A binder for this site on an AraC family transcriptional regulator from Parabacteroides faces a mixed chemical problem. Exposed aromatic and aliphatic side chains lie among charged residues and asparagines, so covering the nonpolar surface risks stripping water from polar groups that then need new partners.

Target sequence: MSIRYAKSRLSEEEMERNCEKIQSFLRYSDDYKNPNLCIWDISRATGITPAAISQSLNRFLKQNFFDVVNSRRLEEVKRILLSDNTSSFTIESVASDCGFRSRSTFYTAFNKLEGTSPAKWLKVALKTNKANKQIPPGG

Starting design, a 77-residue minibinder: SIEELVERLWLVLYREAKDKPELKQAVVRLIVRGYEKLVREAIRRGDRRAAERFINELENLNQEGAEAARRLRRRLR

Computed backbone of the complex, before any changes:
């Protein structure tokens, strides 16, 4: 019935290519910051059907669509939190700017991906970052 | 049937919703409700396989769909 749903089997190479296109789109556009982003938006931008997106992410990356989008959002949250100008922002305001609709959704996604709370993660990451800057090159 | 309705809603999304964010939001919400009903019907008739397929479609749709999928998945025992 629906021609728009990919019913054909995807090869491993096709799934890998699809995942690369999806991740490239998420890396090089700001669309992940839209809390209303849906699989159709990515389908539109990449030319890949929603079924093929789902199959490729699930079978090649072992992730669903929402996990992949949130991973990109969290990558940006972490980048901003470790930047030199973070003292002006709360963790929650950075998460909201990166597309998380609620504190609860953000904390759940962060814990799923990192295994700890955002505050604990940041405390450790800042200590590690300072330690690396204090170690002189060459010894 | 609900399944046919969901298919028609996907067609509306593909054909009609370009550059129409209000239509897109309305159609996507109806698709979410359609998948929820399909999951509940599958659970009632004991068709775990169909329920899992519809939950996966719902989970991949958007954030609202992912939350609904989490709730519905807990009802699969």

All structures were computed rather than measured, and every statement about binding is a prediction drawn from the modeled interface. Each trial altered the incumbent, the best binder up to that point, and was compared with it.

In trial 1, Y14->E + K24->D was predicted to bind worse, with no reliable pose. Y14, in binder helix 1, had rested against target R4 and W40, while K24, in helix 2, had formed a salt bridge with target D41. The pair removed an aromatic surface and replaced an attractive charge with a repulsive one; either could have been responsible.

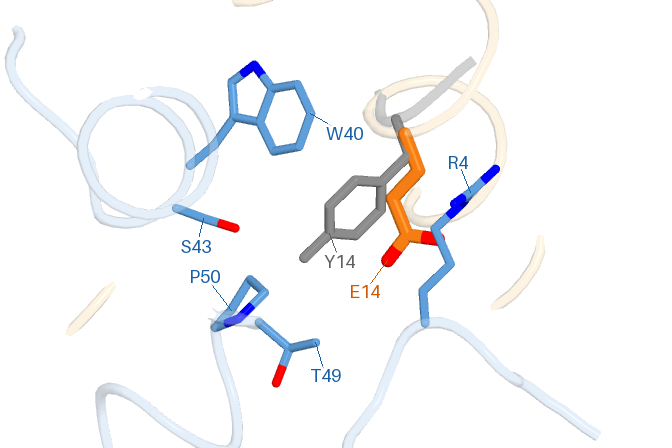
Y14->E overlaid on the earlier pose near target R4, W40 and S43, with the old side chain gray, the new one orange and target residues blue. These views use one predicted model apiece and draw its polar contacts as dashes; some don't hold up in repeat predictions, and the text doesn't count them.

Trial 2, Q63->E, gave worse predicted binding and no dependable placement. Q63, in binder helix 4, had only grazed target P35, F66, R73, R101 and T105. Nearby arginines might have welcomed a carboxylate, and these faint contacts did not explain the result.

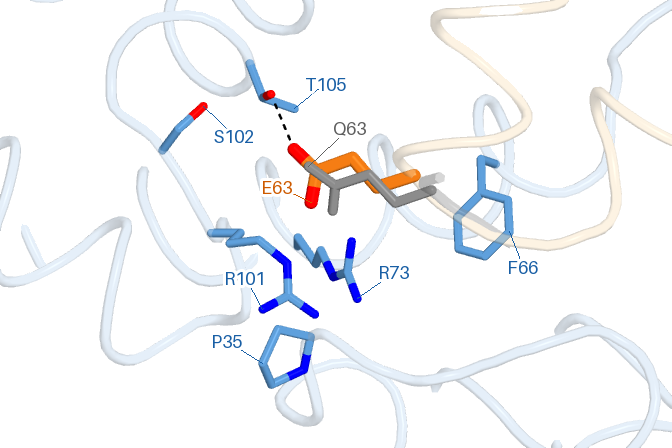
Q63->E near target F66, R73, R101 and T105.

The L13->F + N60->V variant of trial 3 was also predicted to bind worse, and its position was uncertain. Binder L13, in helix 1, had lain against target W40; binder N60, in helix 3, had contacted target F65 and hydrogen-bonded to its backbone. Valine's side chain cannot make such a bond, and phenylalanine may have crowded the tryptophan, but the effects were not separated.

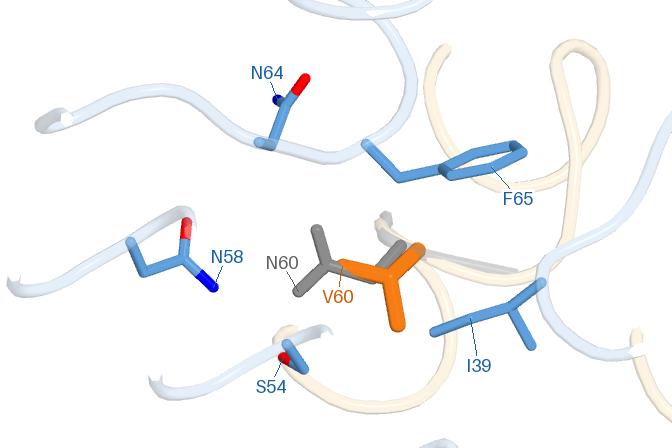
N60->V near target S54, N58 and F65.

Trial 4 introduced W10->K, which was predicted to bind worse. The tryptophan, in binder helix 1, had merely brushed target I39, leaving no clear reason why the lysine variant lacked a credible pose.

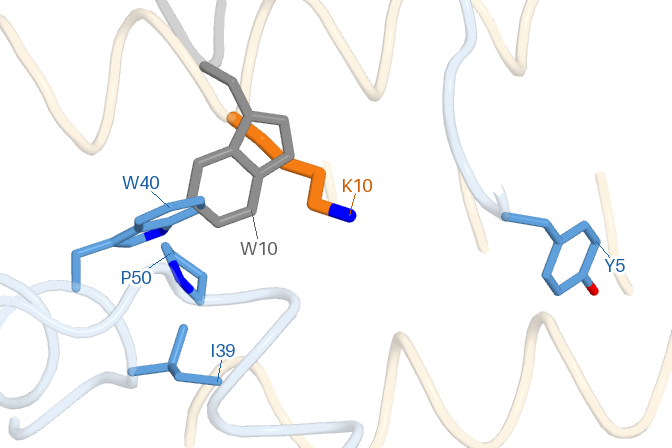
W10->K near target I39, W40 and P50.

Predicted binding was worse for A66->V in trial 5. Binder A66, in helix 4, had sat against target F66, whereas the variant could not be placed with confidence. Branched valine may have been too bulky there, and it also favors helices less than alanine.

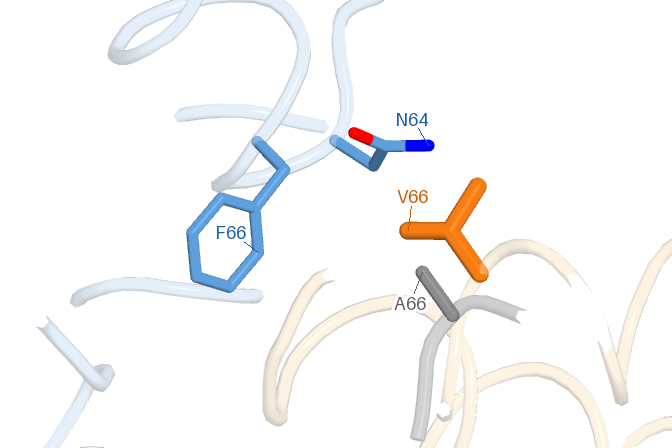
A66->V beside target N64 and F66.

In trial 6, V28->M was predicted to bind better and became the incumbent. Valine, in binder helix 2, had scarcely reached target C38; the longer, flexible methionine packed against it, plausibly filling a gap. Binder K24 also met C38, W10 met target I3, and Y14 gained a hydrogen bond to target S43.

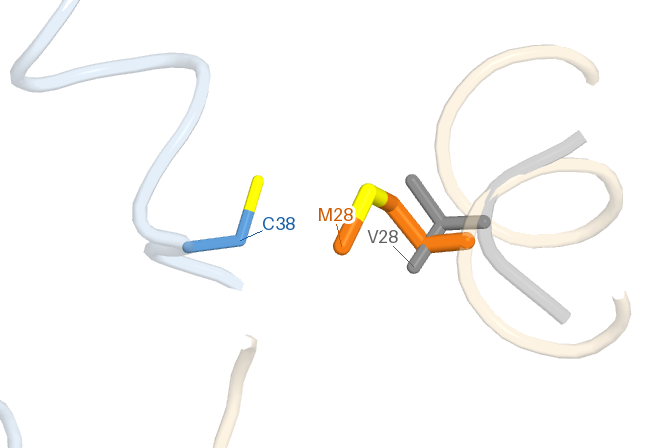
V28->M beside target C38.

With N60->R, trial 7 was predicted to bind far worse and yielded no trustworthy pose. In the incumbent, this asparagine had hydrogen-bonded to target S54, N58 and the F65 backbone. Arginine was probably too long to reproduce an arrangement suited to a compact amide.

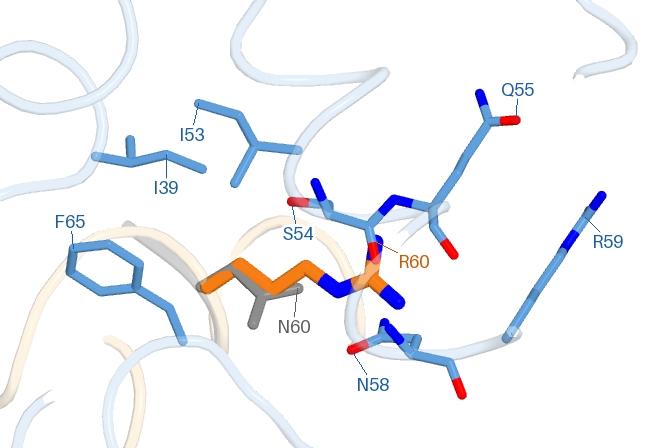
N60->R overlaid on the earlier pose near target S54, N58 and F65.

Trial 8 combined K18->L + N62->T, was predicted to bind better, and supplied the next incumbent. Both positions lay in binder loops. K18 had only skimmed target W40 and R44, whereas leucine packed against R44, plausibly using its aliphatic stem without repelling its charge. T62 touched target C38 more lightly than asparagine had. Meanwhile, binder Q63 gained a hydrogen bond to target N70 and contact with T105, and binder E64 formed a salt bridge with target R101. Neither substitution could be credited alone.

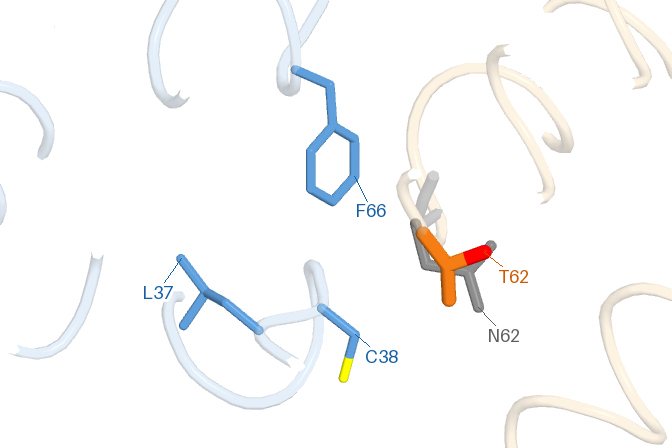
N62->T near target L37, C38 and F66.

Q63->E, repeated on this background in trial 9, was predicted to bind far worse. Glutamate kept the contact with target F66 but lost those with N70 and T105, perhaps because it lacks glutamine's hydrogen-bond donor. The pose shifted, and the backbone hydrogen bond between binder L61 and target I39 disappeared, although binder D19 gained a salt bridge with target R44.

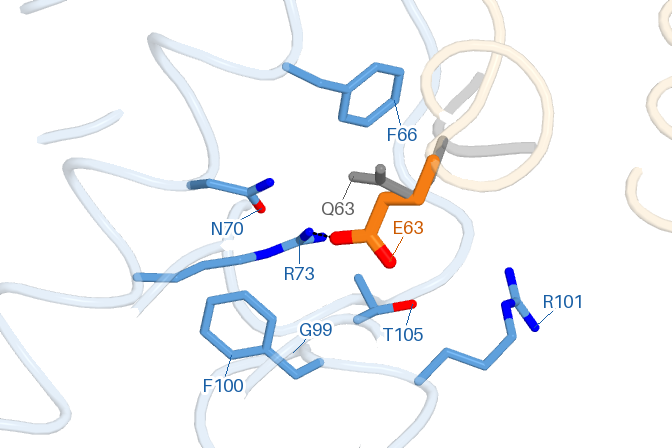
Q63->E among target F66, N70, R101 and T105.

Far worse binding was likewise predicted for Q25->S + Q63->L in trial 10. Q25, in binder helix 2, had hydrogen-bonded to target N36, but the shorter serine made no lasting contact. Leucine at 63 only grazed target F66 and R101 and could not hydrogen-bond to N70. Either lost amide could have mattered.

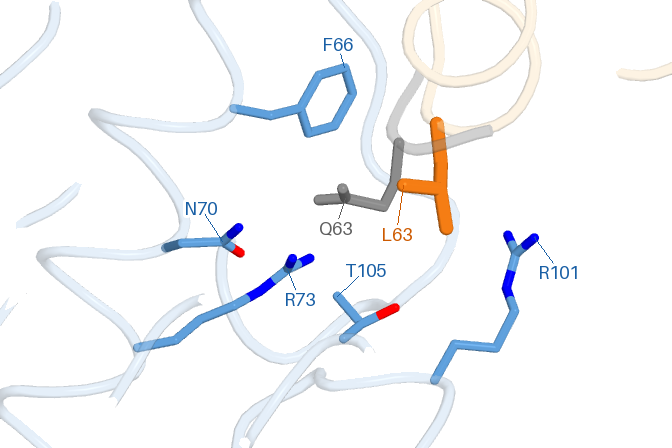
Q63->L near target F66, N70 and T105.

In trial 11, L18->M was predicted to bind far worse. Methionine still lay against target R44, while the separate bridge from binder E64 to target R101 was lost. The local contacts did not account for so large a change.

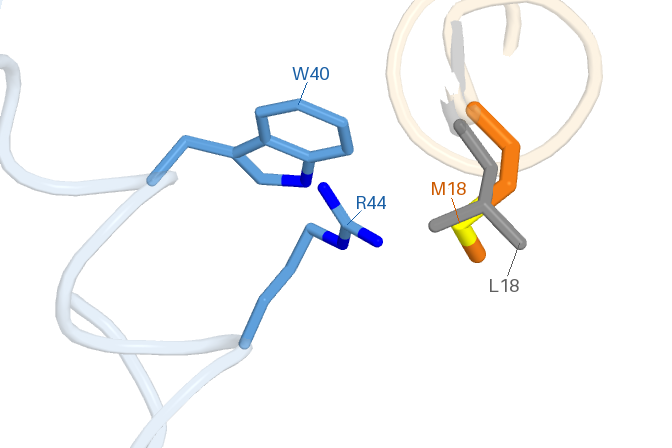
L18->M beside target W40 and R44.

Trial 12 made L13->Q, for which predicted binding was far worse and no convincing pose emerged. Leucine had covered part of target W40, and a polar amide was presumably a poor replacement against that ring.

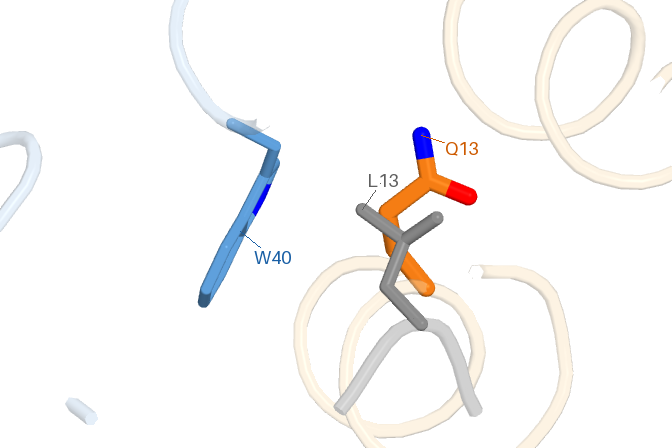
L13->Q beside target W40.

The L18->E + T62->E pair in trial 13 was predicted to bind far worse, again without a reliable placement. L18 had packed against target R44, and T62 had lightly touched target C38 and F66. Although glutamate could in principle pair with arginine, lost nonpolar contact or the cost of desolvating either carboxylate may have dominated.

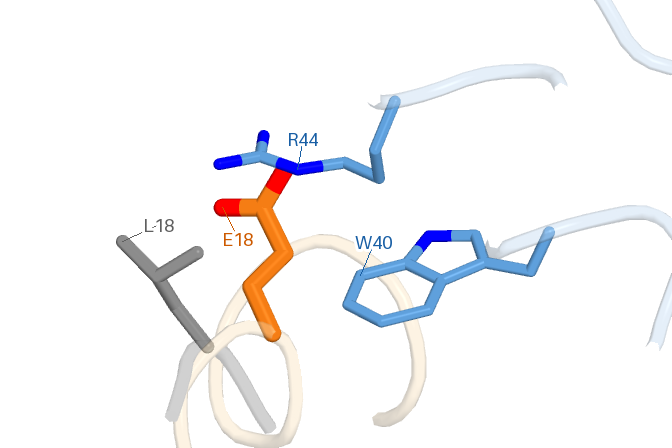
L18->E overlaid on the earlier pose near target W40 and R44.

Trial 14 returned to W10->K, which was now predicted to bind better and was retained. Tryptophan had contacted target W40 and P50; lysine kept only W40, presumably through its methylene chain. Binder L18 gained contact with W40, D19 bridged to target R44, and K24 moved from target C38, W40 and D41 toward N36. The reversal from trial 4 suggested a dependence on the intervening substitutions at 18, 28 and 62.

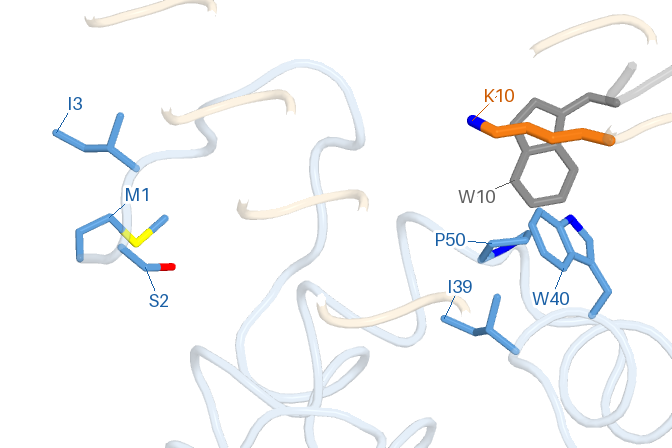
W10->K near target I3, W40 and P50.

For Y14->K in trial 15, the prediction was worse binding. Tyrosine had packed against target W40 and R44. Lysine retained W40, and binder residues 13 and 14 made backbone hydrogen bonds to R44, but binder L18 lost both its W40 and R44 contacts and the D19 bridge broke. The ring may have helped organize this patch in a way that a flexible cation could not.

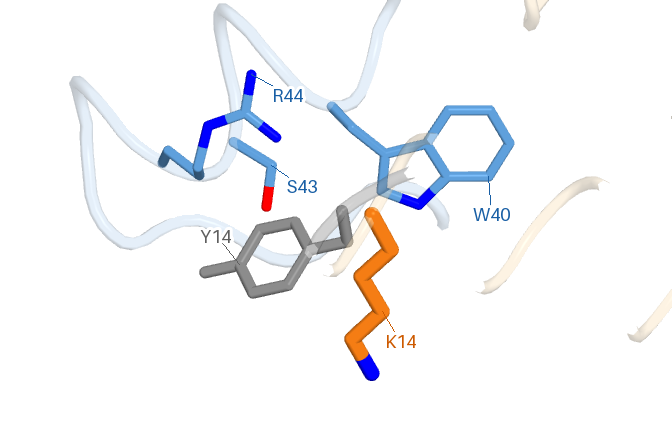
Y14->K near target W40, S43 and R44.

In trial 16, L61->A was predicted to bind better and replaced the incumbent. Alanine, in binder helix 3, preserved both the backbone hydrogen bond to target I39 and the packing against W40, while binder L18 gained contact with target D41. The smaller side chain may have allowed closer seating, though the contacts changed little.

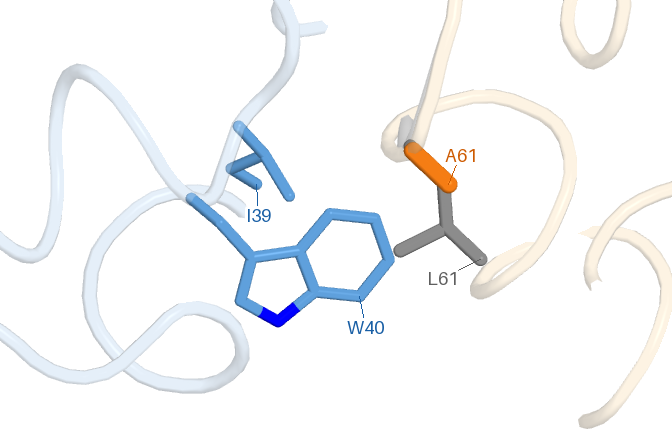
L61->A beside target I39 and W40.

E59->L, in trial 17, was predicted to bind far worse. The glutamate, in binder helix 3, had hydrogen-bonded to target N64; leucine only brushed N64 and F66. Binder Y14, L18 and I31 also lost contact with target R44, D41 and W40, respectively. New polar interactions, including salt bridges from binder E64 to target R101 and binder R70 to target D67, apparently did not compensate.

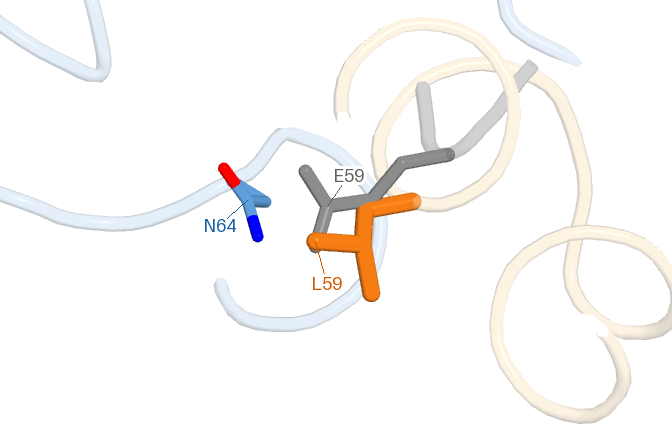
E59->L beside target N64.

The best design overall came from trial 16 and carried W10->K + K18->L + V28->M + L61->A + N62->T. It had a confidently modeled interface and was predicted to bind far better than the starting design.

Final design: SIEELVERLKLVLYREALDKPELKQAVMRLIVRGYEKLVREAIRRGDRRAAERFINELENATQEGAEAARRLRRRLR

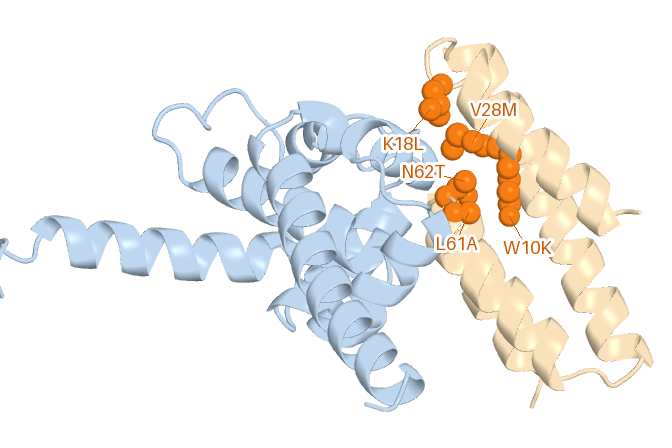
The final complex, with the target pale blue, the binder pale orange and side chains differing from the start shown as orange spheres.

The predictions favored a largely nonpolar surface around target W40, formed by binder L13, Y14, L18, I31, a small A61 and the stem of K10, whose benefit depended on background. A longer hydrophobic side chain at binder 28 suited target C38, and a small one at binder 66 suited target F66. Around this core, the favored design placed specific polar partners, given binder first: D19 with R44, K24 with D41, E59 with N64, N60 with the F65 backbone, Q63 with N70, E67 with T105, and the A61 backbone with I39. The predictions argued against glutamine at binder 13, lysine at 14, methionine at 18, leucine at 59, arginine at 60, glutamate at 63 and valine at 66. Acidic substitutions were disfavored wherever tried, even near target arginines, although some were tested only in pairs.